Substitutions in a minibinder against a Pseudomonas LysR family regulator

The surface this binder covers on its target, a LysR family transcriptional regulator from Pseudomonas, includes an exposed strand edge near the N terminus, the adjoining C-terminal helix and some nearby loops. Nothing here has been measured: all structures and outcomes are computed.

The target sequence: MIDGQLDVAISYFSRPLPTLNYQALYTEEIGIFCGQAHPLFSVEAPSLEQLKACDWIRHGFLPADQVLPIAPGRTSATAHHMEAVAHGVLAGTHLGYLPAHYALPWLRSGQMRALHPATLRYEVQHSMITHVGHPQSEAVQAFIADLLIEHGL

The 76-residue starting binder: MHIPAGGIPLPEEHIAARIRIALRLAEQGVDADVDARDADNPDAPAEVTDILTPRGRLRIRRPPNTSLFLARLRRR

The predicted pose of the binder on its target:
Amino acid sequence: MIDGQLDVAISYFSRPLPTLNYQALYTEEIGIFCGQAHPLFSVEAPSLEQLKACDWIRHGFLPADQVLPIAPGRTSATAHHMEAVAHGVLAGTHLGYLPAHYALPWLRSGQMRALHPATLRYEVQHSMITHVGHPQSEAVQAFIADLLIEHGL
Amino acid sequence: MHIPAGGIPLPEEHIAARIRIALRLAEQGVDADVDARDADNPDAPAEVTDILTPRGRLRIRRPPNTSLFLARLRRR
């Protein structure tokens, strides 16, 4: 949501609009995970058919144009927060897509396992969004400059 | 693709960095309104936190764990 009162927005929203400028800031990798109690946890390399046969939990908002490596065969839960997706995965009842950095503590503790992490992944780009043609005040310019530095840009 | 020192930043670290930038501006006389919300639940009640400095103010709507960050910056 961009209204005339906002100077800067940061989001993974990528729908191109001619009134908006998008500058990439950061990408995050999304992978597929299962919990320790899940049947696939002990399966070395689950087949595509095994993955599609599972129950999946999905977060409610994905980028509209996001193509998933595996379209879930059976979505039996939808979560509105990343924490809820993680809980469904940790329960061992659902597979789910999670950011790799978010899942890392559970990977390190052995509570989650990534499934086919070398191939079944996608990236989500987070962008700085500003209004094309709007004058940027000194304060907005300073915010943007510092934001870019923080992202190594 | 270069990864900054300390690895790939977590979303919480990104939020904290954005808030630090806004606070620095508030110390320089900018009123900053920051709305850090979960895009998955945009209608949830907002918690508002005000950080006052001698020259400016940073207002934060909702705590972190957000996929959406909105900023409005106005010099006093």

Each variant is made from, and compared with, the best design so far, called the incumbent. Substitutions always refer to the binder.

When A17S/V30A is introduced, the predicted complex is far weaker. In the starting binder, helical Ala17 rests on target Glu150, and Val30, in the first strand, on target Ala139. Both substitutions reduce nonpolar surface, which may matter, but the variant has no reliable pose to inspect.

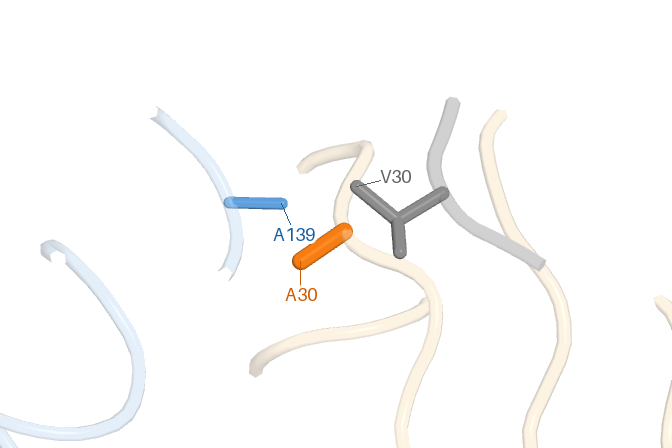
V30A beside target Ala139, overlaid on the earlier pose, with the old side chain gray, the new one orange and target residues blue. Here and below, any dashes link polar atoms that lie close in one sampled model; the description keeps to bonds found in a majority of the models.

The thing to know about L68E/R72N is that it greatly weakens the modelled interaction. Both positions lie in the binder strand that pairs with the target, Leu68 grazing target Ile10 and Ser11, and Arg72 lying against target Gln5. The variant cannot be placed with confidence. Glutamate and asparagine are poorer strand formers, so the pairing may suffer.

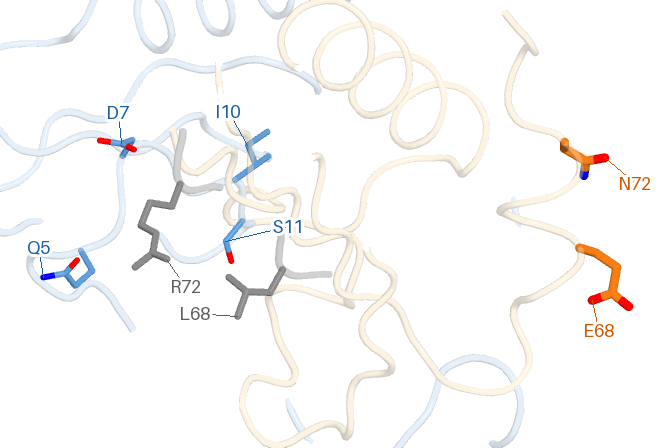
L68E/R72N overlaid on the earlier pose, with target Gln5, Asp7, Ile10 and Ser11.

Here A17Y/R20K is examined, and predicted binding is sharply diminished. Binder Ala17 sits against target Glu150, which Arg20, a helical turn along, only brushes. Tyrosine may be too bulky there, though no dependable pose confirms it.

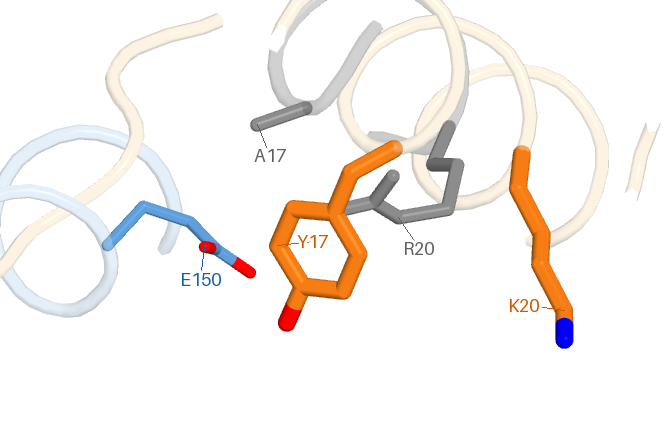
A17Y/R20K overlaid on the earlier pose, with target Glu150.

With A17K/A22I in place, the target is predicted to be engaged worse than by the incumbent. Lys17 hydrogen bonds to the backbone of target Glu150 and reaches His151, while binder position 22 loses its faint touch on target Phe143. The binder shifts and adds contacts, including a salt bridge from its Arg20 to target Glu150, so the contacts alone do not explain the decline.

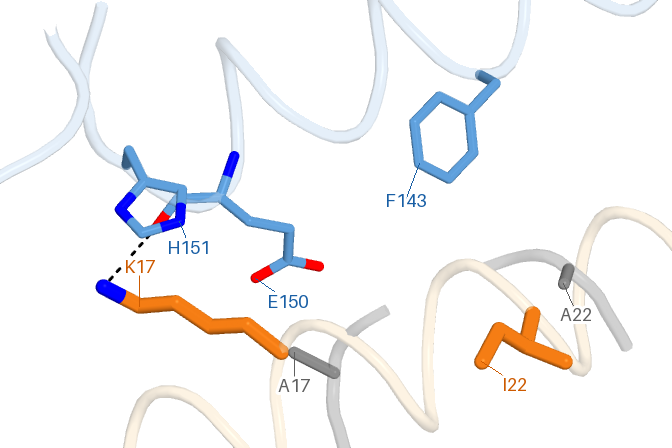
A17K/A22I with target Phe143, Glu150 and His151.

In the event of N65Y/F69I, affinity is expected to fall steeply. Binder Asn65, in a loop, has no steady partner, whereas Phe69 pairs its backbone with target Ile10 and packs against Ile10 and Phe143. Losing the ring is a plausible cause, but the substitutions come together and the new pose is uncertain.

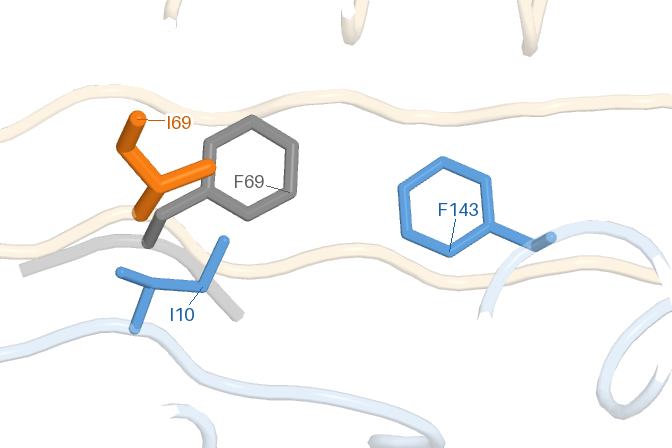
F69I with target Ile10 and Phe143.

When I21L/N41D is introduced, the computed complex is much weaker and has no trustworthy pose. Binder Ile21 nestles among target Phe143, Asp146 and Leu147, while loop residue Asn41 makes no lasting contact. Leucine's different branching may fit poorly between the helices, or the added charge may be responsible.

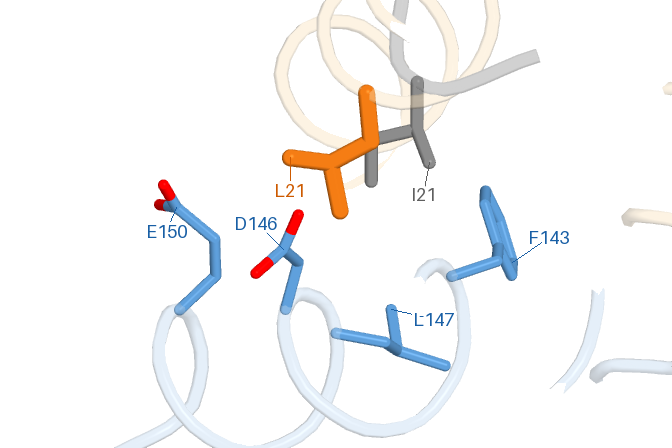
I21L with target Phe143, Asp146, Leu147 and Glu150.

The thing to know about I8F/D35F is that it greatly strengthens the predicted interaction. Neither original residue holds a steady contact. Now Phe8, in the binder's N-terminal loop, settles among target Tyr12, Ile30, Met82 and Val124, and Phe35, in the first strand, covers target Leu6. Binder Pro9, Ser67 and Arg74 also gain hydrogen bonds. Both rings probably bury hydrophobic surface, though their shares cannot be separated. This variant becomes the incumbent.

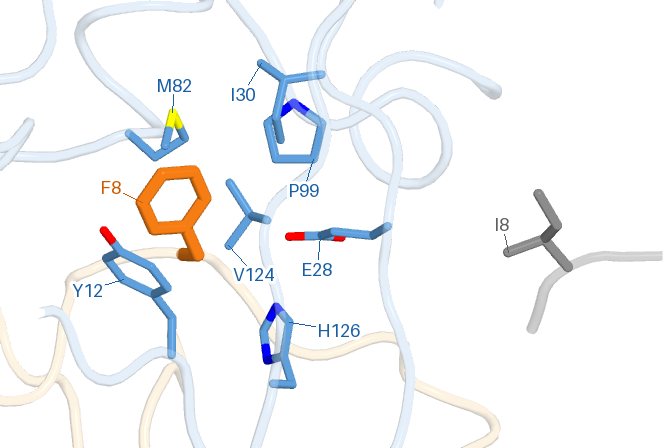
I8F, with the old binder overlaid on the new pose, among target residues including Tyr12, Ile30, Met82 and Val124.

Here G7A/L70V is examined, and modelled binding is severely diminished. Binder Gly7 skims target His59, Phe61 and Met82, and Leu70, on the pairing strand, lies over target Leu6 and Ala9. Valine may fall short of that patch, or alanine may restrict the loop; no reliable pose settles it.

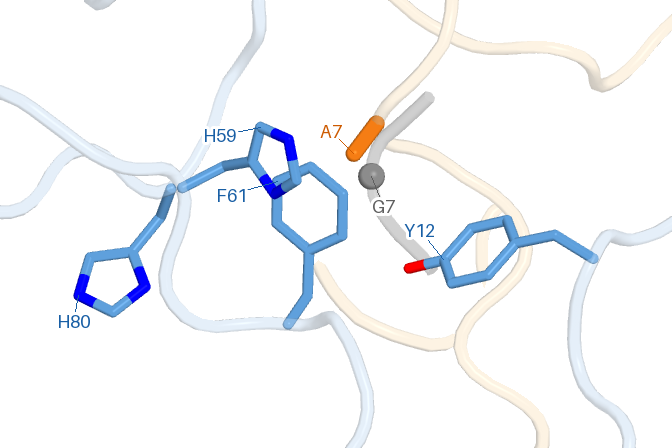
G7A with target Tyr12, His59, Phe61 and His80.

With P4Q/R72K in place, predicted engagement is far worse than the incumbent's. Binder Pro4 had rested on target Leu17, and Arg72 on target Gln5. Glutamine gives up proline's rigidity and lysine lacks arginine's flat end group. Either could matter, and the variant's placement is unresolved.

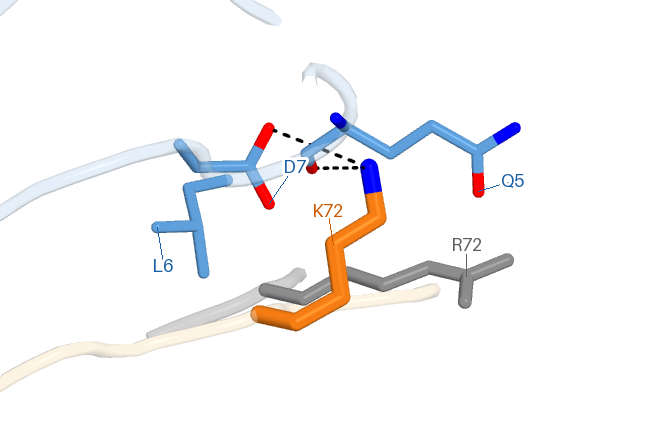
R72K with target Gln5, Leu6 and Asp7.

With R18W alone, affinity is expected to increase. On the binder helix, Arg18 contacts target Ile10 and Leu147 and hydrogen bonds to His151. Trp18 keeps all of that and adds packing against target Tyr26 and His151. An indole seems to suit this largely nonpolar site by filling it while still offering a hydrogen bond. R18W is carried forward.

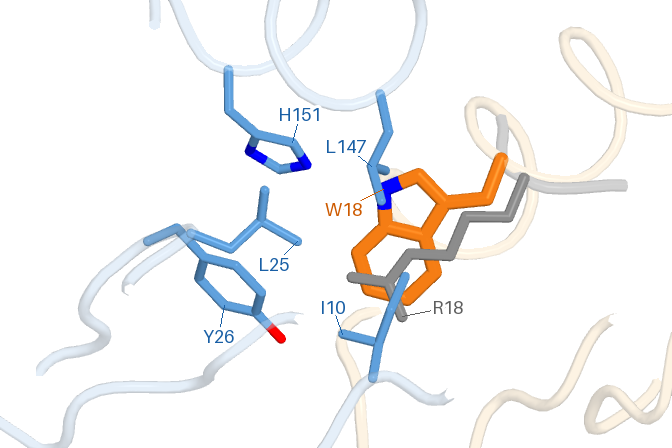
R18W with target Ile10, Leu25, Tyr26, Leu147 and His151.

When P4W is introduced, the predicted complex is far weaker. Binder Pro4 lies on target Phe13 and Leu17, but Trp4 moves to target Leu6 and Ala9 and pairs its backbone with Val8 and Ile10. The pose shifts, and the binder's first residues leave their old partners. The loop may be competing for the edge that the pairing strand normally occupies.

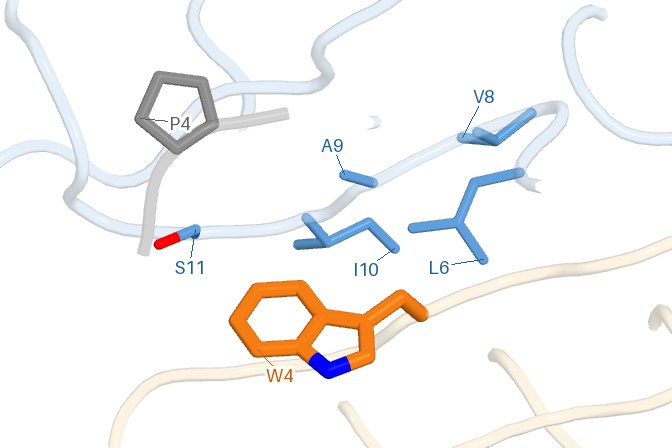
P4W, with the old binder overlaid on the new pose, beside target Leu6, Val8, Ala9, Ile10 and Ser11.

The thing to know about P9F/P11D is that it leaves the computed interaction about the same. In the binder loop, Phe9 keeps proline's contacts with target Met82, His101 and Tyr102 and adds His81 and Glu83. Asp11 stays on target His101 but loses Tyr26, and binder Arg24 loses its salt bridge to target Asp146. Gains and losses may cancel, and the incumbent stays.

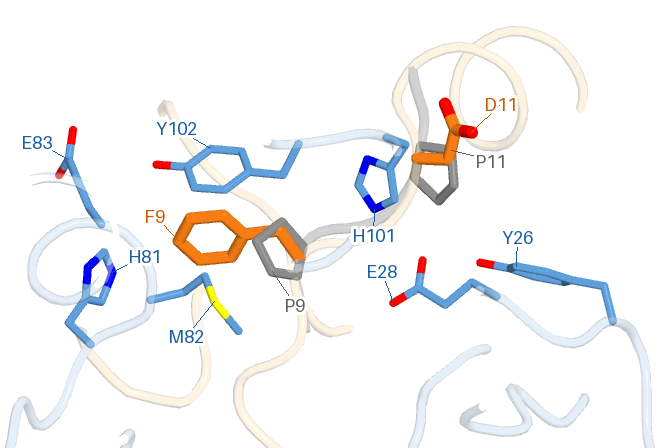
P9F/P11D with target residues including Tyr26, His81, Met82, Glu83, His101 and Tyr102.

Here T66V/A71I is examined, and predicted binding is enhanced. Binder position 66 has no steady target contact before or after. Ile71 preserves alanine's backbone bonds to target Asp7 and Val8 and adds packing against Val8 and Phe143. A branched, strand-favoring side chain filling this space is the likelier explanation, although it is not tested alone. Both substitutions join the incumbent.

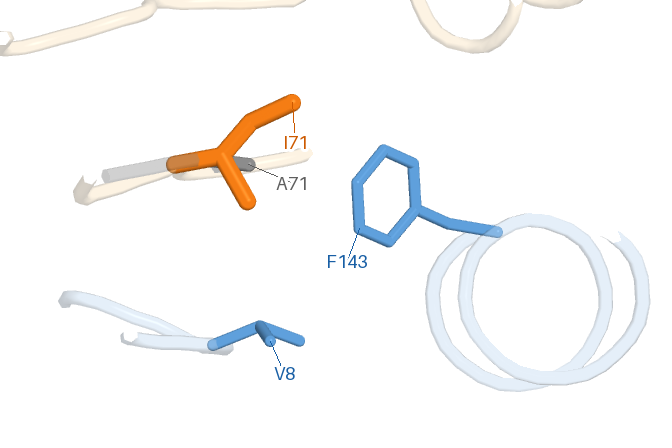
A71I with target Val8 and Phe143.

With I71V/R74L in place, the target is modelled as engaged about as well as by the incumbent. Val71 retains the backbone pairing and the packing on target Val8 and Phe143, suggesting that a smaller branched residue suffices. Leu74 gives up arginine's salt bridge to target Asp7 with no evident net cost. Neither is kept.

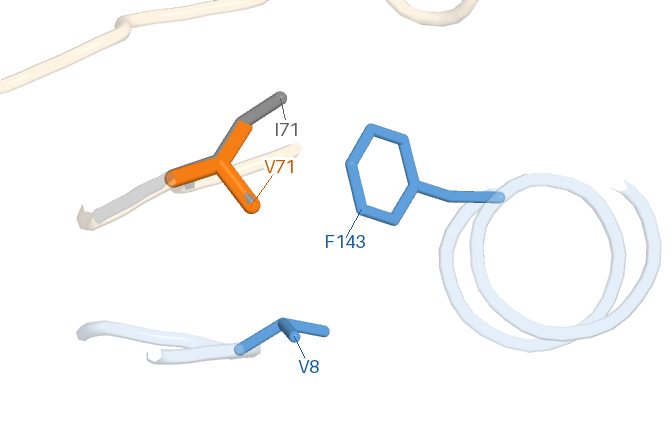
I71V with target Val8 and Phe143.

In the event of G7A/L25K, predicted affinity roughly stays put. Ala7 rests on target His59, which glycine only skimmed. On the binder helix, Lys25 keeps leucine's contact with target Phe143 and adds Ala142 and a salt bridge to Asp146, while the pairing strand loses some packing. The incumbent stands. Tolerance of G7A here points toward L70V in the earlier loss, though the backgrounds differ.

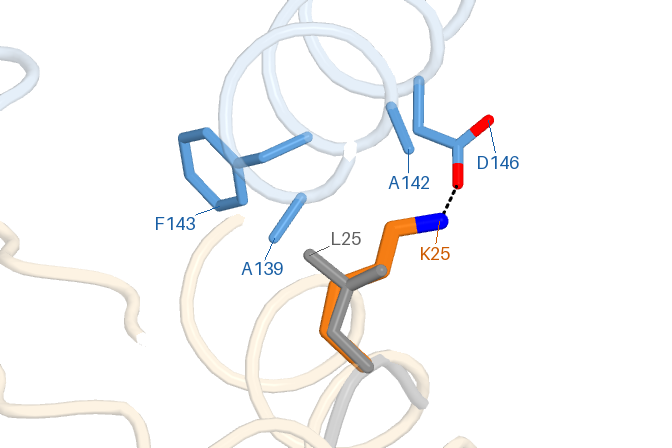
L25K with target Ala139, Ala142, Phe143 and Asp146.

When L68M is introduced, the modelled complex is about as tight as before. Binder Leu68 touches target Ser11 and Phe13, and methionine retains only Ser11. This strand position apparently accepts another nonpolar side chain, but the substitution is not adopted.

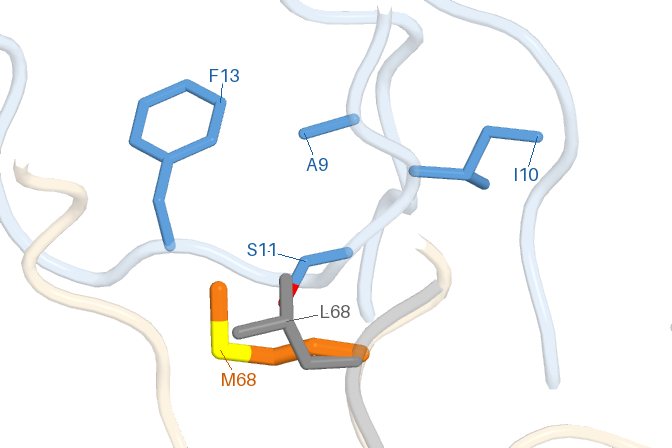
L68M with target Ala9, Ile10, Ser11 and Phe13.

The thing to know about G7F/R75H is that it leaves predicted binding essentially alone. Where glycine made only glancing contact, Phe7 spreads over target Tyr12, His59, Phe61, Leu62 and Met82. His75 trades arginine's brush with target Glu138 for packing on Ala139 and a hydrogen bond to its backbone. Binder Leu68 loses target Ser11, but the contacts do not really explain the lack of gain. The incumbent remains.

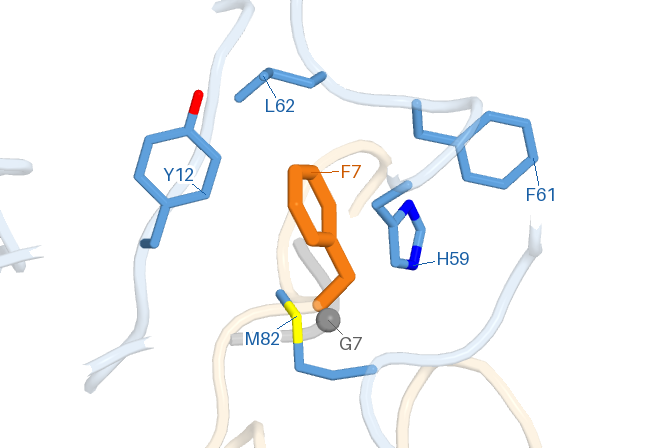
G7F with target Tyr12, His59, Phe61, Leu62 and Met82.

The best design overall carries I8F/R18W/D35F/T66V/A71I and is predicted to bind far better than the start. Its sequence: MHIPAGGFPLPEEHIAAWIRIALRLAEQGVDADVFARDADNPDAPAEVTDILTPRGRLRIRRPPNVSLFLIRLRRR

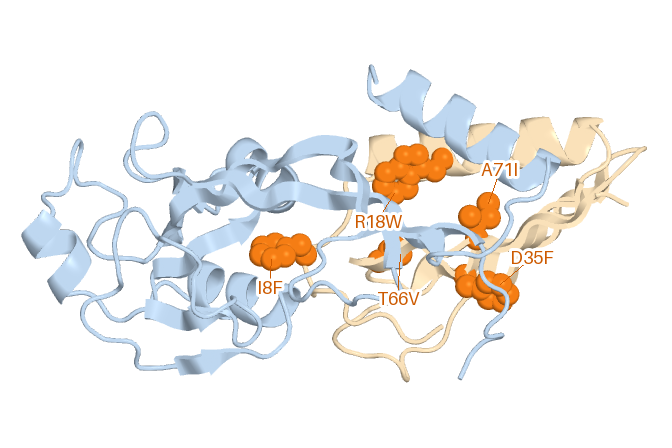
The final complex, target pale blue and binder pale orange, with side chains that differ from the start as orange spheres.

The predictions favor a binder that pairs a strand with target Asp7 through Ser11 and surrounds that pairing with hydrophobic packing. The clearest single preference is tryptophan at binder position 18, against target Ile10, Tyr26, Leu147 and His151. Phenylalanines at binder positions 8 and 35 are favored as a pair, covering the patches around target Met82 and Leu6, respectively. Isoleucine or valine at binder position 71 appears to suit target Val8 and Phe143.

On the binder, the predictions also favor keeping Pro4, Ala17, Ile21, Val30, Phe69, Leu70 and Arg72, although, apart from Pro4, that evidence comes only from paired substitutions. They argue against tryptophan at position 4, and suggest caution about shrinking the hydrophobic residues at 69 and 70 or putting an acid at 68. Extra salt bridges and extra bulk at positions 7 and 9 bring no predicted gain in the combinations tried.